# A minibinder against a glycolipid transfer protein domain

This site on the glycolipid transfer protein domain-containing protein from Percomorphaceae posed a mixed chemical problem. Its helices presented aromatic and aliphatic side chains beside arginines and histidines, so a binder had to cover a greasy surface without burying polar groups unpaired.

Target sequence: PGQTFQARKLLQFLRSSLAEDGEDVLLEPYLLSWDQLLNFMESLGTMVSFFSQKTRLLTSLPAQAYRSVRSMVEAELQAGMVSFSRRTDSGCRTLLRLHRSLLWLKLMLEGLSEGPDAEGRFKTSIRCSHVTDAYKVALAPHHPWMLRQAAEIVFLALPDREYFLQLVCVQKQEEATPVLRIIIHTLSVVHTRTQRLLAKYNMLELP

Starting binder, 78 residues: SAEEFRLVGEAVIYLFANDKDDSLREKVETFRVMRRALVVFAESEDEELRRAARGLLPEHSEYLRRLEEALAAEEAAQ

The two are predicted to dock like this:
Amino acid sequence: PGQTFQARKLLQFLRSSLAEDGEDVLLEPYLLSWDQLLNFMESLGTMVSFFSQKTRLLTSLPAQAYRSVRSMVEAELQAGMVSFSRRTDSGCRTLLRLHRSLLWLKLMLEGLSEGPDAEGRFKTSIRCSHVTDAYKVALAPHHPWMLRQAAEIVFLALPDREYFLQLVCVQKQEEATPVLRIIIHTLSVVHTRTQRLLAKYNMLELP
Amino acid sequence: SAEEFRLVGEAVIYLFANDKDDSLREKVETFRVMRRALVVFAESEDEELRRAARGLLPEHSEYLRRLEEALAAEEAAQ
């Protein structure tokens, strides 16, 4: 549902998703953090129903599987719900899709958080090579050539950095950098753990 | 413009969601979203964007048409 984006809640939920064992990710706070990301995208006027369906699917899992990434993966493997040869609508596959999208968002935020270079130029424009590089790393390997061509054109139309910062409810560069840096760090830790867990169970390339 | 910005945001979201293993329906939805954006960009005041969109639109549209035909065949076989 359309709640207002709150950067404090995003950070709180990201931190809460990090299990005390240093390896696992707790699904409830992870999905709550995604709810905040979706609230942000809705505030830009963007439809997010495709992603909200995925987060609802994960929240509908049995209590045992719902607890953490590890528990979900193990439960679905035991139940025979995961296929490595054909597409299924498992929680593991759904999580993988959210996970890949999170990488792109992380890379975009990293670009936005960087200060000016030695000449006083800001490194990141949404329309600049950083957007293309982030896409190339995170998403392009999973896209057909025709879609990659269309994506390049969409990136030409991205708004400039100042406008984008206003959309994340940050009015000035000085205010944006500390807040973004903390969020990016925490998001990176969450992403890295999720990556390691999915890799451990051979889930990174599910069909 | 505001419309262009909204279409860019929507296109970016669908790029996040797209995967090489998506169903035919999911692929059609993504390409439709991208085509809507390209149509608007083809009339953009930004010359570089306009030229690029006009250049890709015919091939993108044909690719989408083929996907739509495949989807219709798949659903008819149910």
């Amino acid at each position: 549902p359309g709640q207002t984006f709150q950067a404090r809640k995003l950070l709180q939920f990201l931190r809460s998703s990090l299990a005390e064992d240093g390896e696992d990710v707790l699904l409830e706070p992870y999905l709550l953090s995604w709810d905040q990301l979706l609230n942000f995208m809705e505030s830009l006027g963007t439809m997010v129903s495709f992603f909200s369906q995925k987060t609802r699917l994960l929240t509908s899992l049995p209590a045992q599987a719902y607890r953490s990434v590890r528990s979900m993966v193990e439960a679905e493997l035991q139940a025979g719900m995961v296929s490595f040869s054909r597409r299924t609508d498992s929680g593991c596959r759904t999580l993988l899709r959210l996970h890949r999208s999170l990488l792109w968002l992380k890379l975009m935020l990293e670009g936005l958080s960087e200060g000016p270079d030695a000449e006083g130029r800001f490194k990141t424009s949404i329309r600049c090579s950083h957007v293309t590089d982030a896409y190339k790393v995170a998403l392009a390997p999973h896209h057909p050539w025709m879609l990659r061509q269309a994506a390049e054109i969409v990136f030409l139309a991205l708004p400039d950095r100042e406008y984008f910062l206003q959309l994340v409810c940050v009015q000035k560069q000085e205010e944006a950098t500390p807040v973004l840096r903390i969020i990016i760090h925490t998001l990176s830790v969450v992403h890295t753990r999720t990556q390691r867990l999915l890799a451990k169970y051979n889930m990174l390339e599910l069909p | 413009s505001a419309e262009e910005f909204r279409l860019v945001g929507e296109a970016v979201i669908y790029l996040f969601a797209n995967d090489k293993d998506d169903s035919l329906r999911e692929k059609v939805e993504t390409f439709r979203v991208m085509r809507r954006a390209l149509v608007v960009f083809a009339e953009s005041e930004d010359e570089e964007l306009r030229r690029a969109a006009r250049g890709l639109l015919p091939e993108h549209s044909e690719y989408l048409r083929r996907l739509e035909e495949a989807l219709a065949a798949e659903e008819a076989a149910q």

The binder met the site with three helices and their connecting loops. All structures were computer models, and effects on binding were predicted from them rather than measured. Each variant was built on and compared with the template, meaning the best design up to that point.

## The end of helix 1 and the adjoining loop

N18A was predicted to bind far more tightly than the starting template. Binder Asn18 had touched target His143 and Leu147. Alanine gave up Leu147 but kept the His143 contact and backbone hydrogen bond, while binder Leu15 gained target Trp104. Removing the amide may have let the loop settle more comfortably. N18A was carried forward.

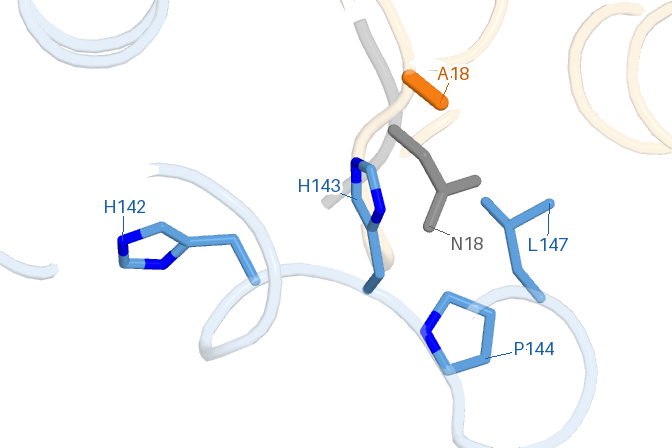
N18A, with the old side chain in gray, the new one in orange, and target His142, His143, Pro144 and Leu147 in blue. The close-ups each come from a single predicted structure, whose polar contacts are dashed; only those that persist from model to model count as bonds in the text.

The L15Y, F16Q and D21F edits together severely compromised predicted affinity. In the template, binder Leu15 and Phe16 lay against target Trp104 and its largely hydrophobic neighbors, and binder Asp21 touched target Pro207. The variant could not be placed reliably, so its contacts offered no explanation.

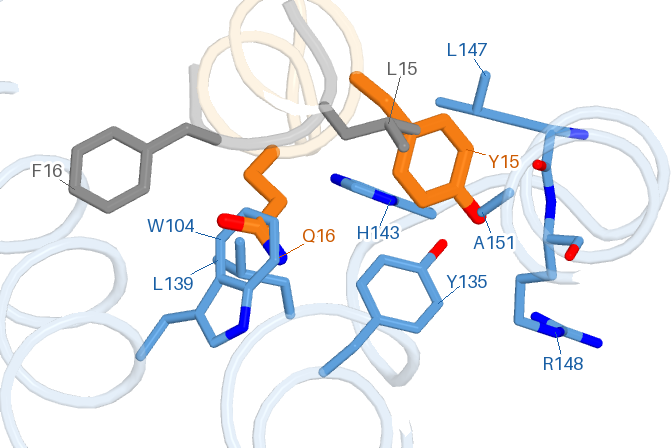
L15Y and F16Q laid onto the template's pose, near target Trp104, His143 and Leu147.

The computed affinity conferred by K20S trailed that of the template. Serine preserved the loop's main-chain hydrogen bond with target His142 but lost lysine's packing against that residue, suggesting that the long side chain contributed too.

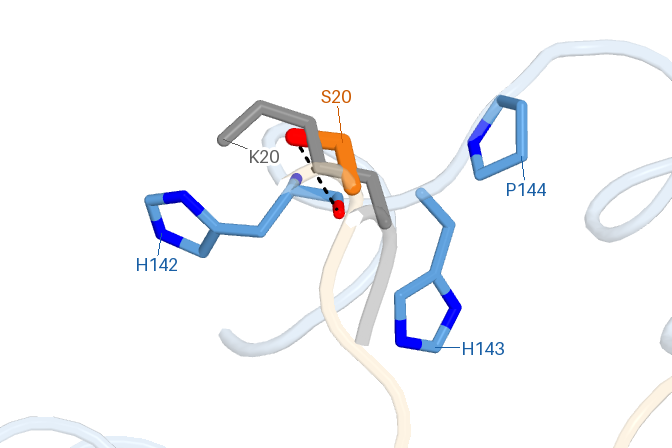
K20S beside target His142, His143 and Pro144.

Relative to the template, Y14L, D19L and E59L made the modelled interaction much weaker. Binder Tyr14 had touched target Phe50, binder Glu59 had met target Met146, and binder Asp19 had formed salt bridges with target Arg97 and Arg100. No dependable binding arrangement emerged. Losing the carboxylate beside the arginines was a plausible cause, though it was not isolated.

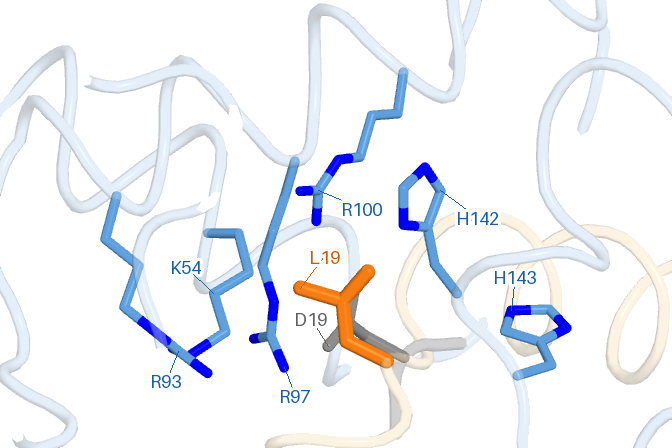
D19L near target Arg93, Arg97 and Arg100.

Introduced alone, D19E was a setback for predicted binding. Glutamate retained the salt bridges to target Arg97 and Arg100, so the contacts did not explain the decline. Its extra methylene may have made the same pairing less comfortable.

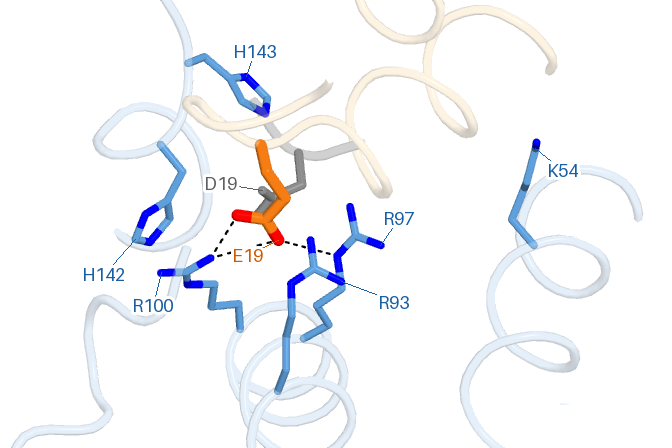
D19E with target Arg97, Arg100 and His142.

With L15F, predicted binding deteriorated sharply. Binder Leu15 had fitted among target Trp104, His143, Leu147, Ala151 and Phe155. Phenylalanine reached target Val154 but lost Trp104 and the backbone hydrogen bond to His143, suggesting that the ring displaced the end of helix 1.

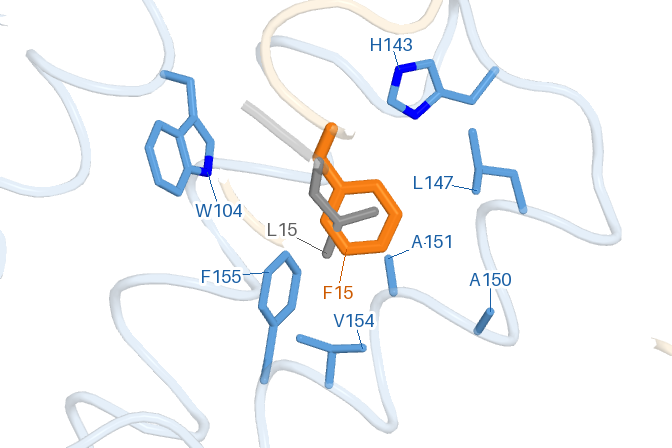
L15F among target Trp104, His143, Val154 and Phe155.

## The helical faces and their rim

F41I was predicted to bind about as well as the template. On binder helix 2, isoleucine kept phenylalanine's contacts with target Val154 and Ala157 and added Ile153. This aliphatic patch apparently had no need for an aromatic partner. The template kept Phe41.

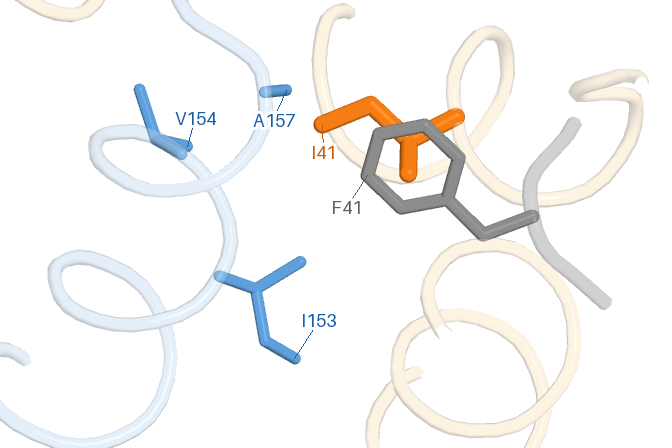
F41I opposite target Ile153, Val154 and Ala157.

The V8A edit boosted predicted affinity. On helix 1, binder Val8 had touched target Ala157 and Leu158. Alanine kept only Ala157, while binder Val12 picked up Leu158, so a smaller side chain may have let the helix seat better. V8A joined N18A in the template.

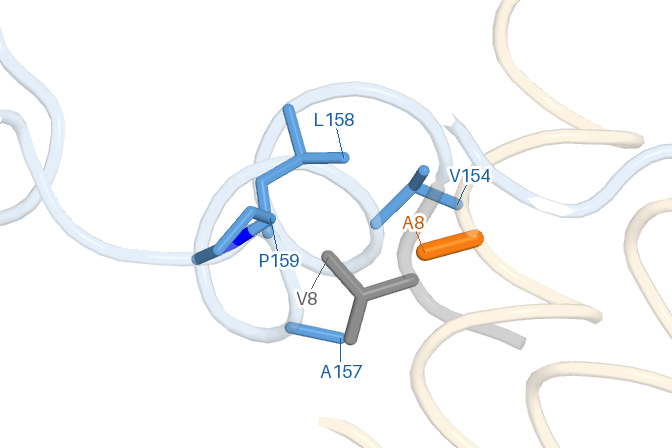
V8A beside target Val154, Ala157 and Leu158.

The expected affinity with E59I roughly equalled the template's. On helix 3, binder Glu59 had rested against target Trp145 and Met146, whereas isoleucine met only Met146. A greasier side chain brought no evident benefit and was not retained.

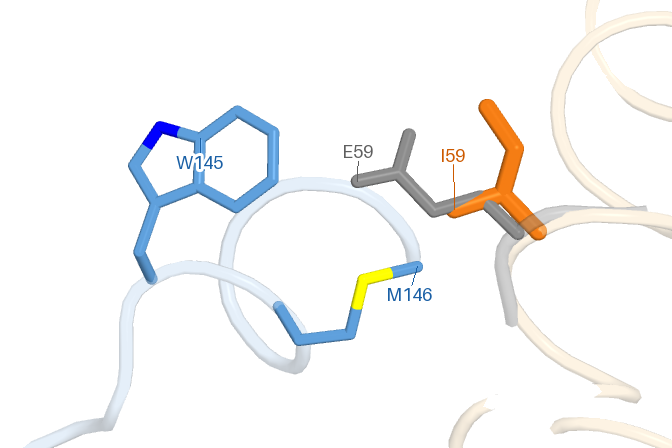
E59I near target Trp145 and Met146.

Relative to the template, A11M, F16Y and E48I weakened the predicted interaction. Binder Met11 touched target Val154, as alanine had. Binder Tyr16 stayed against target Met41, Ser101 and Trp104 but exchanged Trp34 and Leu105 for Phe51, and binder Ile48 lost the salt bridge to target Arg127. Added bulk or a poorly accommodated hydroxyl could have been responsible, but the effects were not separated.

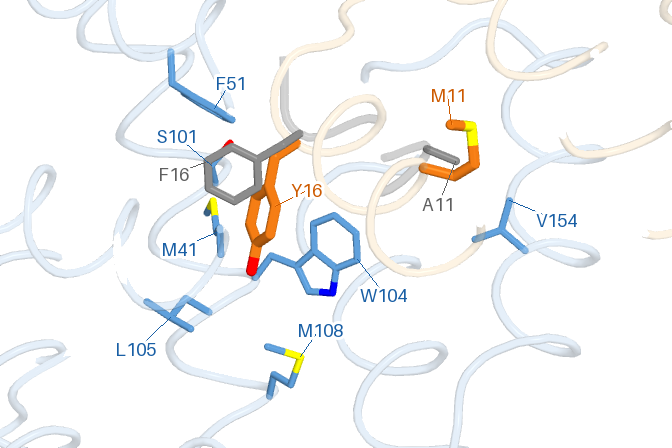
F16Y and A11M with target Phe51, Ser101, Trp104 and Val154.

Introduced into this binder, A8L was a step back for modelled binding. Leucine reached beyond target Ala157 to Val154 and Leu158, but binder Phe5 lost target Pro159 and binder Val12 lost target Leu158. As with valine, bulk here seemed to come at its neighbors' expense.

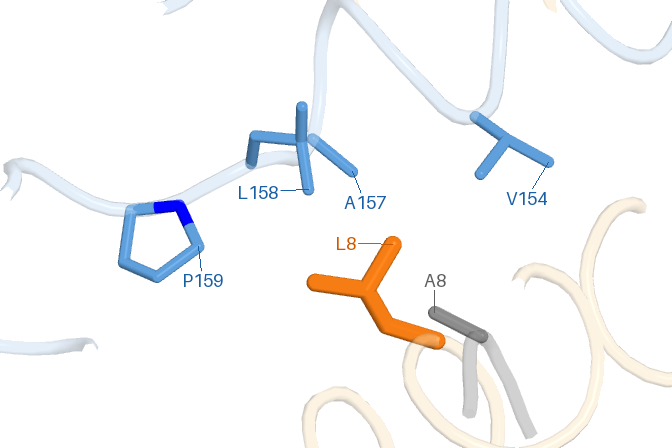
A8L against target Val154, Ala157, Leu158 and Pro159.

With F16L, A17M and E26D, predicted binding improved greatly. Binder Leu16 kept target Trp104 and the backbone hydrogen bond to Ser101, trading Trp34, Met41 and Leu105 for Phe51. Where binder Ala17 had only grazed target Lys54, methionine lay against Phe51, Lys54 and Leu98. The shorter acid at binder position 26 switched its salt bridge from target Arg87 to Lys54. The new side chains may have filled the surface more evenly, but none could be credited alone. All three edits entered the template.

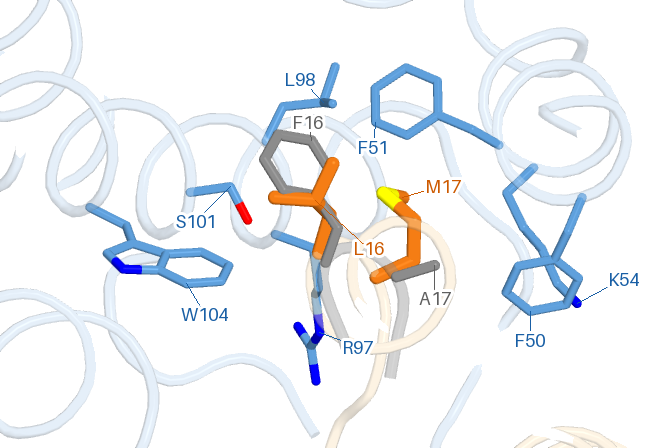
F16L and A17M among target Phe51, Lys54, Leu98 and Trp104.

E59F was predicted to be essentially indistinguishable from the template. Glutamate had packed against target Met146, whereas the ring hardly reached it. Like isoleucine, phenylalanine offered no advantage, and binder Glu59 stayed.

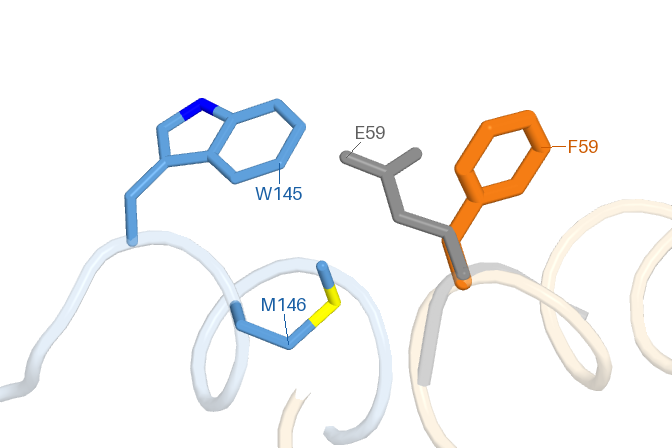
E59F beside target Trp145 and Met146.

The F31L edit spared predicted affinity. On helix 2, leucine kept target Leu147 but released Met146, which binder His60 now touched, perhaps in compensation. The template retained Phe31.

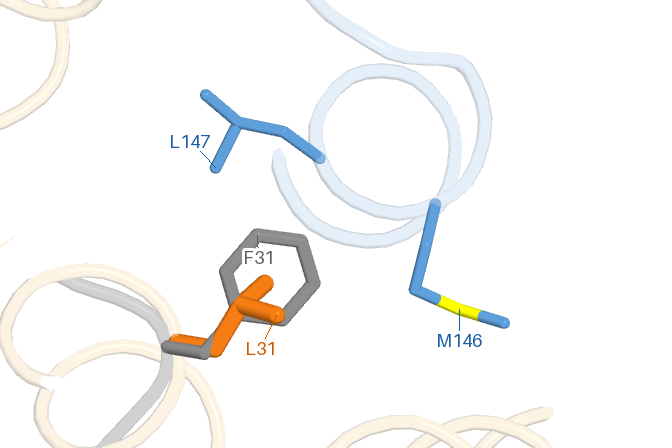
F31L next to target Met146 and Leu147.

## The middle of helix 1 and the flanking contacts

The computed affinity conferred by G9L, I13F and D19Q fell far below the template's. Binder Gly9 had scarcely met the target, whereas leucine contacted its Met41, Thr46 and Leu158. Binder Phe13 added target Leu38 and Phe51 to isoleucine's partners, Met41 and Val48. Binder Gln19 replaced the arginine salt bridges with a hydrogen bond to target Arg100. Crowding, lost charge pairing or both may have outweighed the added packing.

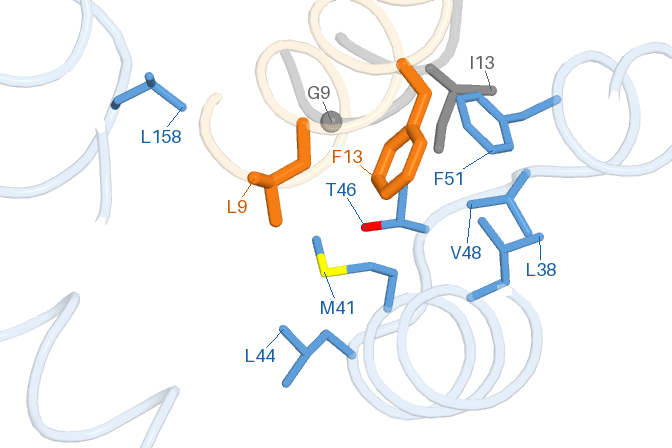
I13F and G9L with target Leu38, Met41, Thr46, Phe51 and Leu158.

Relative to the template, I13T, F41S and L56F left the modelled interaction about as strong. Binder Thr13 kept target Met41 but lost Val48, and binder Ser41 lost target Val154 and only brushed Ala157. Binder Phe56 added target Met146 to Gln149, Ala150 and Ile153. Gains and losses may have cancelled, or each may have mattered little. None of these edits was kept.

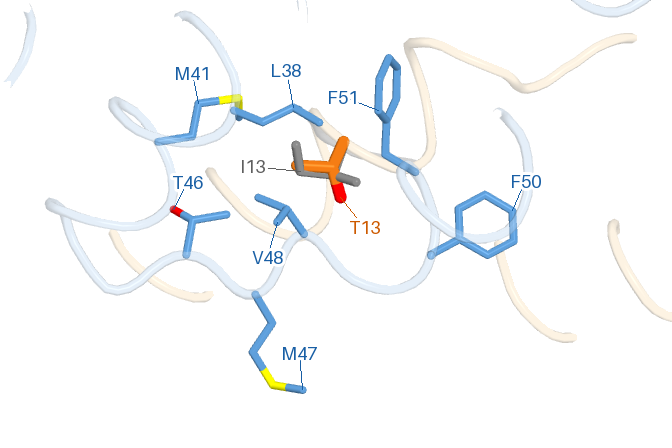
I13T near target Met41, Val48 and Phe51.

Introduced alone, E48V was a neutral change for predicted binding. On helix 3, valine gave up the salt bridge to target Arg127 and most of the contact with Leu156. That ion pair apparently contributed little, as is common where water competes for the charges. The template was unchanged.

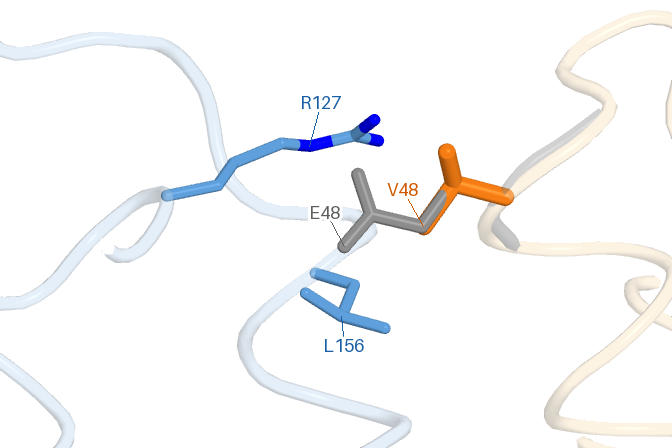
E48V beside target Arg127 and Leu156.

With V12R, D19N and E48S, predicted binding deteriorated markedly. Binder Arg12 lost valine's contact with target Trp104 and placed a charged side chain against Phe155 and Leu158. Binder Asn19 hydrogen-bonded to target Arg100 in place of aspartate's salt bridges, and binder Ser48 lost target Arg127. Since E48V had been tolerated, the other two edits were the likelier causes.

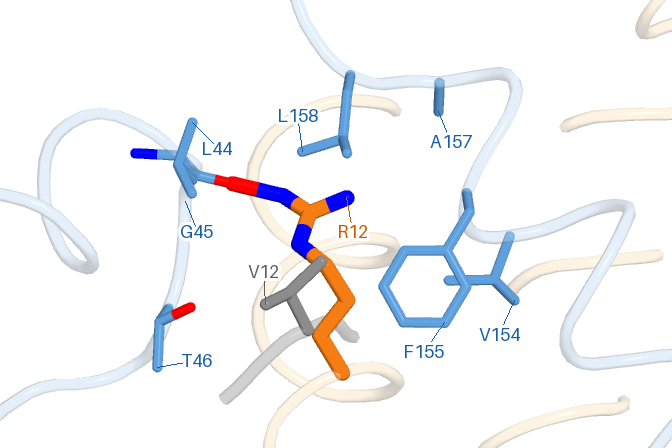
V12R among target Leu44, Phe155 and Leu158.

## The whole interface

The best design carried V8A, F16L, A17M, N18A and E26D. Its interface was modelled with confidence, and it was predicted to bind far better than the start.

Final sequence: SAEEFRLAGEAVIYLLMADKDDSLRDKVETFRVMRRALVVFAESEDEELRRAARGLLPEHSEYLRRLEEALAAEEAAQ

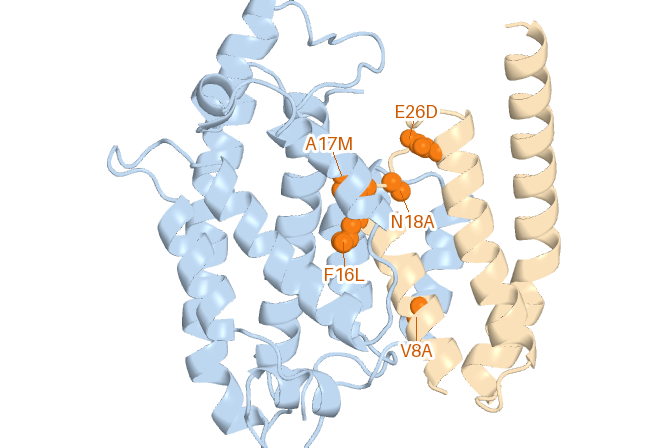
The final complex, with the target in pale blue, the binder in pale orange and side chains that differ from the start as orange spheres.

The predictions favored a closely fitted, largely aliphatic face on binder helix 1. Alanine did best at position 8, opposite target Ala157, and leucine at position 15, beside target His143 and Phe155. Binder Val12, Leu16 and Met17 covered the surface around target Trp104 and Phe51, although Leu16 and Met17 were supported only as a set with binder Asp26.

In the adjoining binder loop, the predictions favored a small Ala18 against target His143, Asp19 paired with target Arg97 and Arg100, and the long Lys20 along target His142. Every variant that replaced Asp19 fared worse, though only glutamate was tested alone. Helices 2 and 3 supplied more forgiving contacts, with single edits at binder positions 31, 41, 48 and 59 changing little.

The predictions disfavored bulk at binder position 8, an aromatic ring at 15 and shortening to serine at 20. Less certainly, because the edits came in combinations, they also disfavored a charge at 12, polar groups at 16 and large side chains at 9 and 13.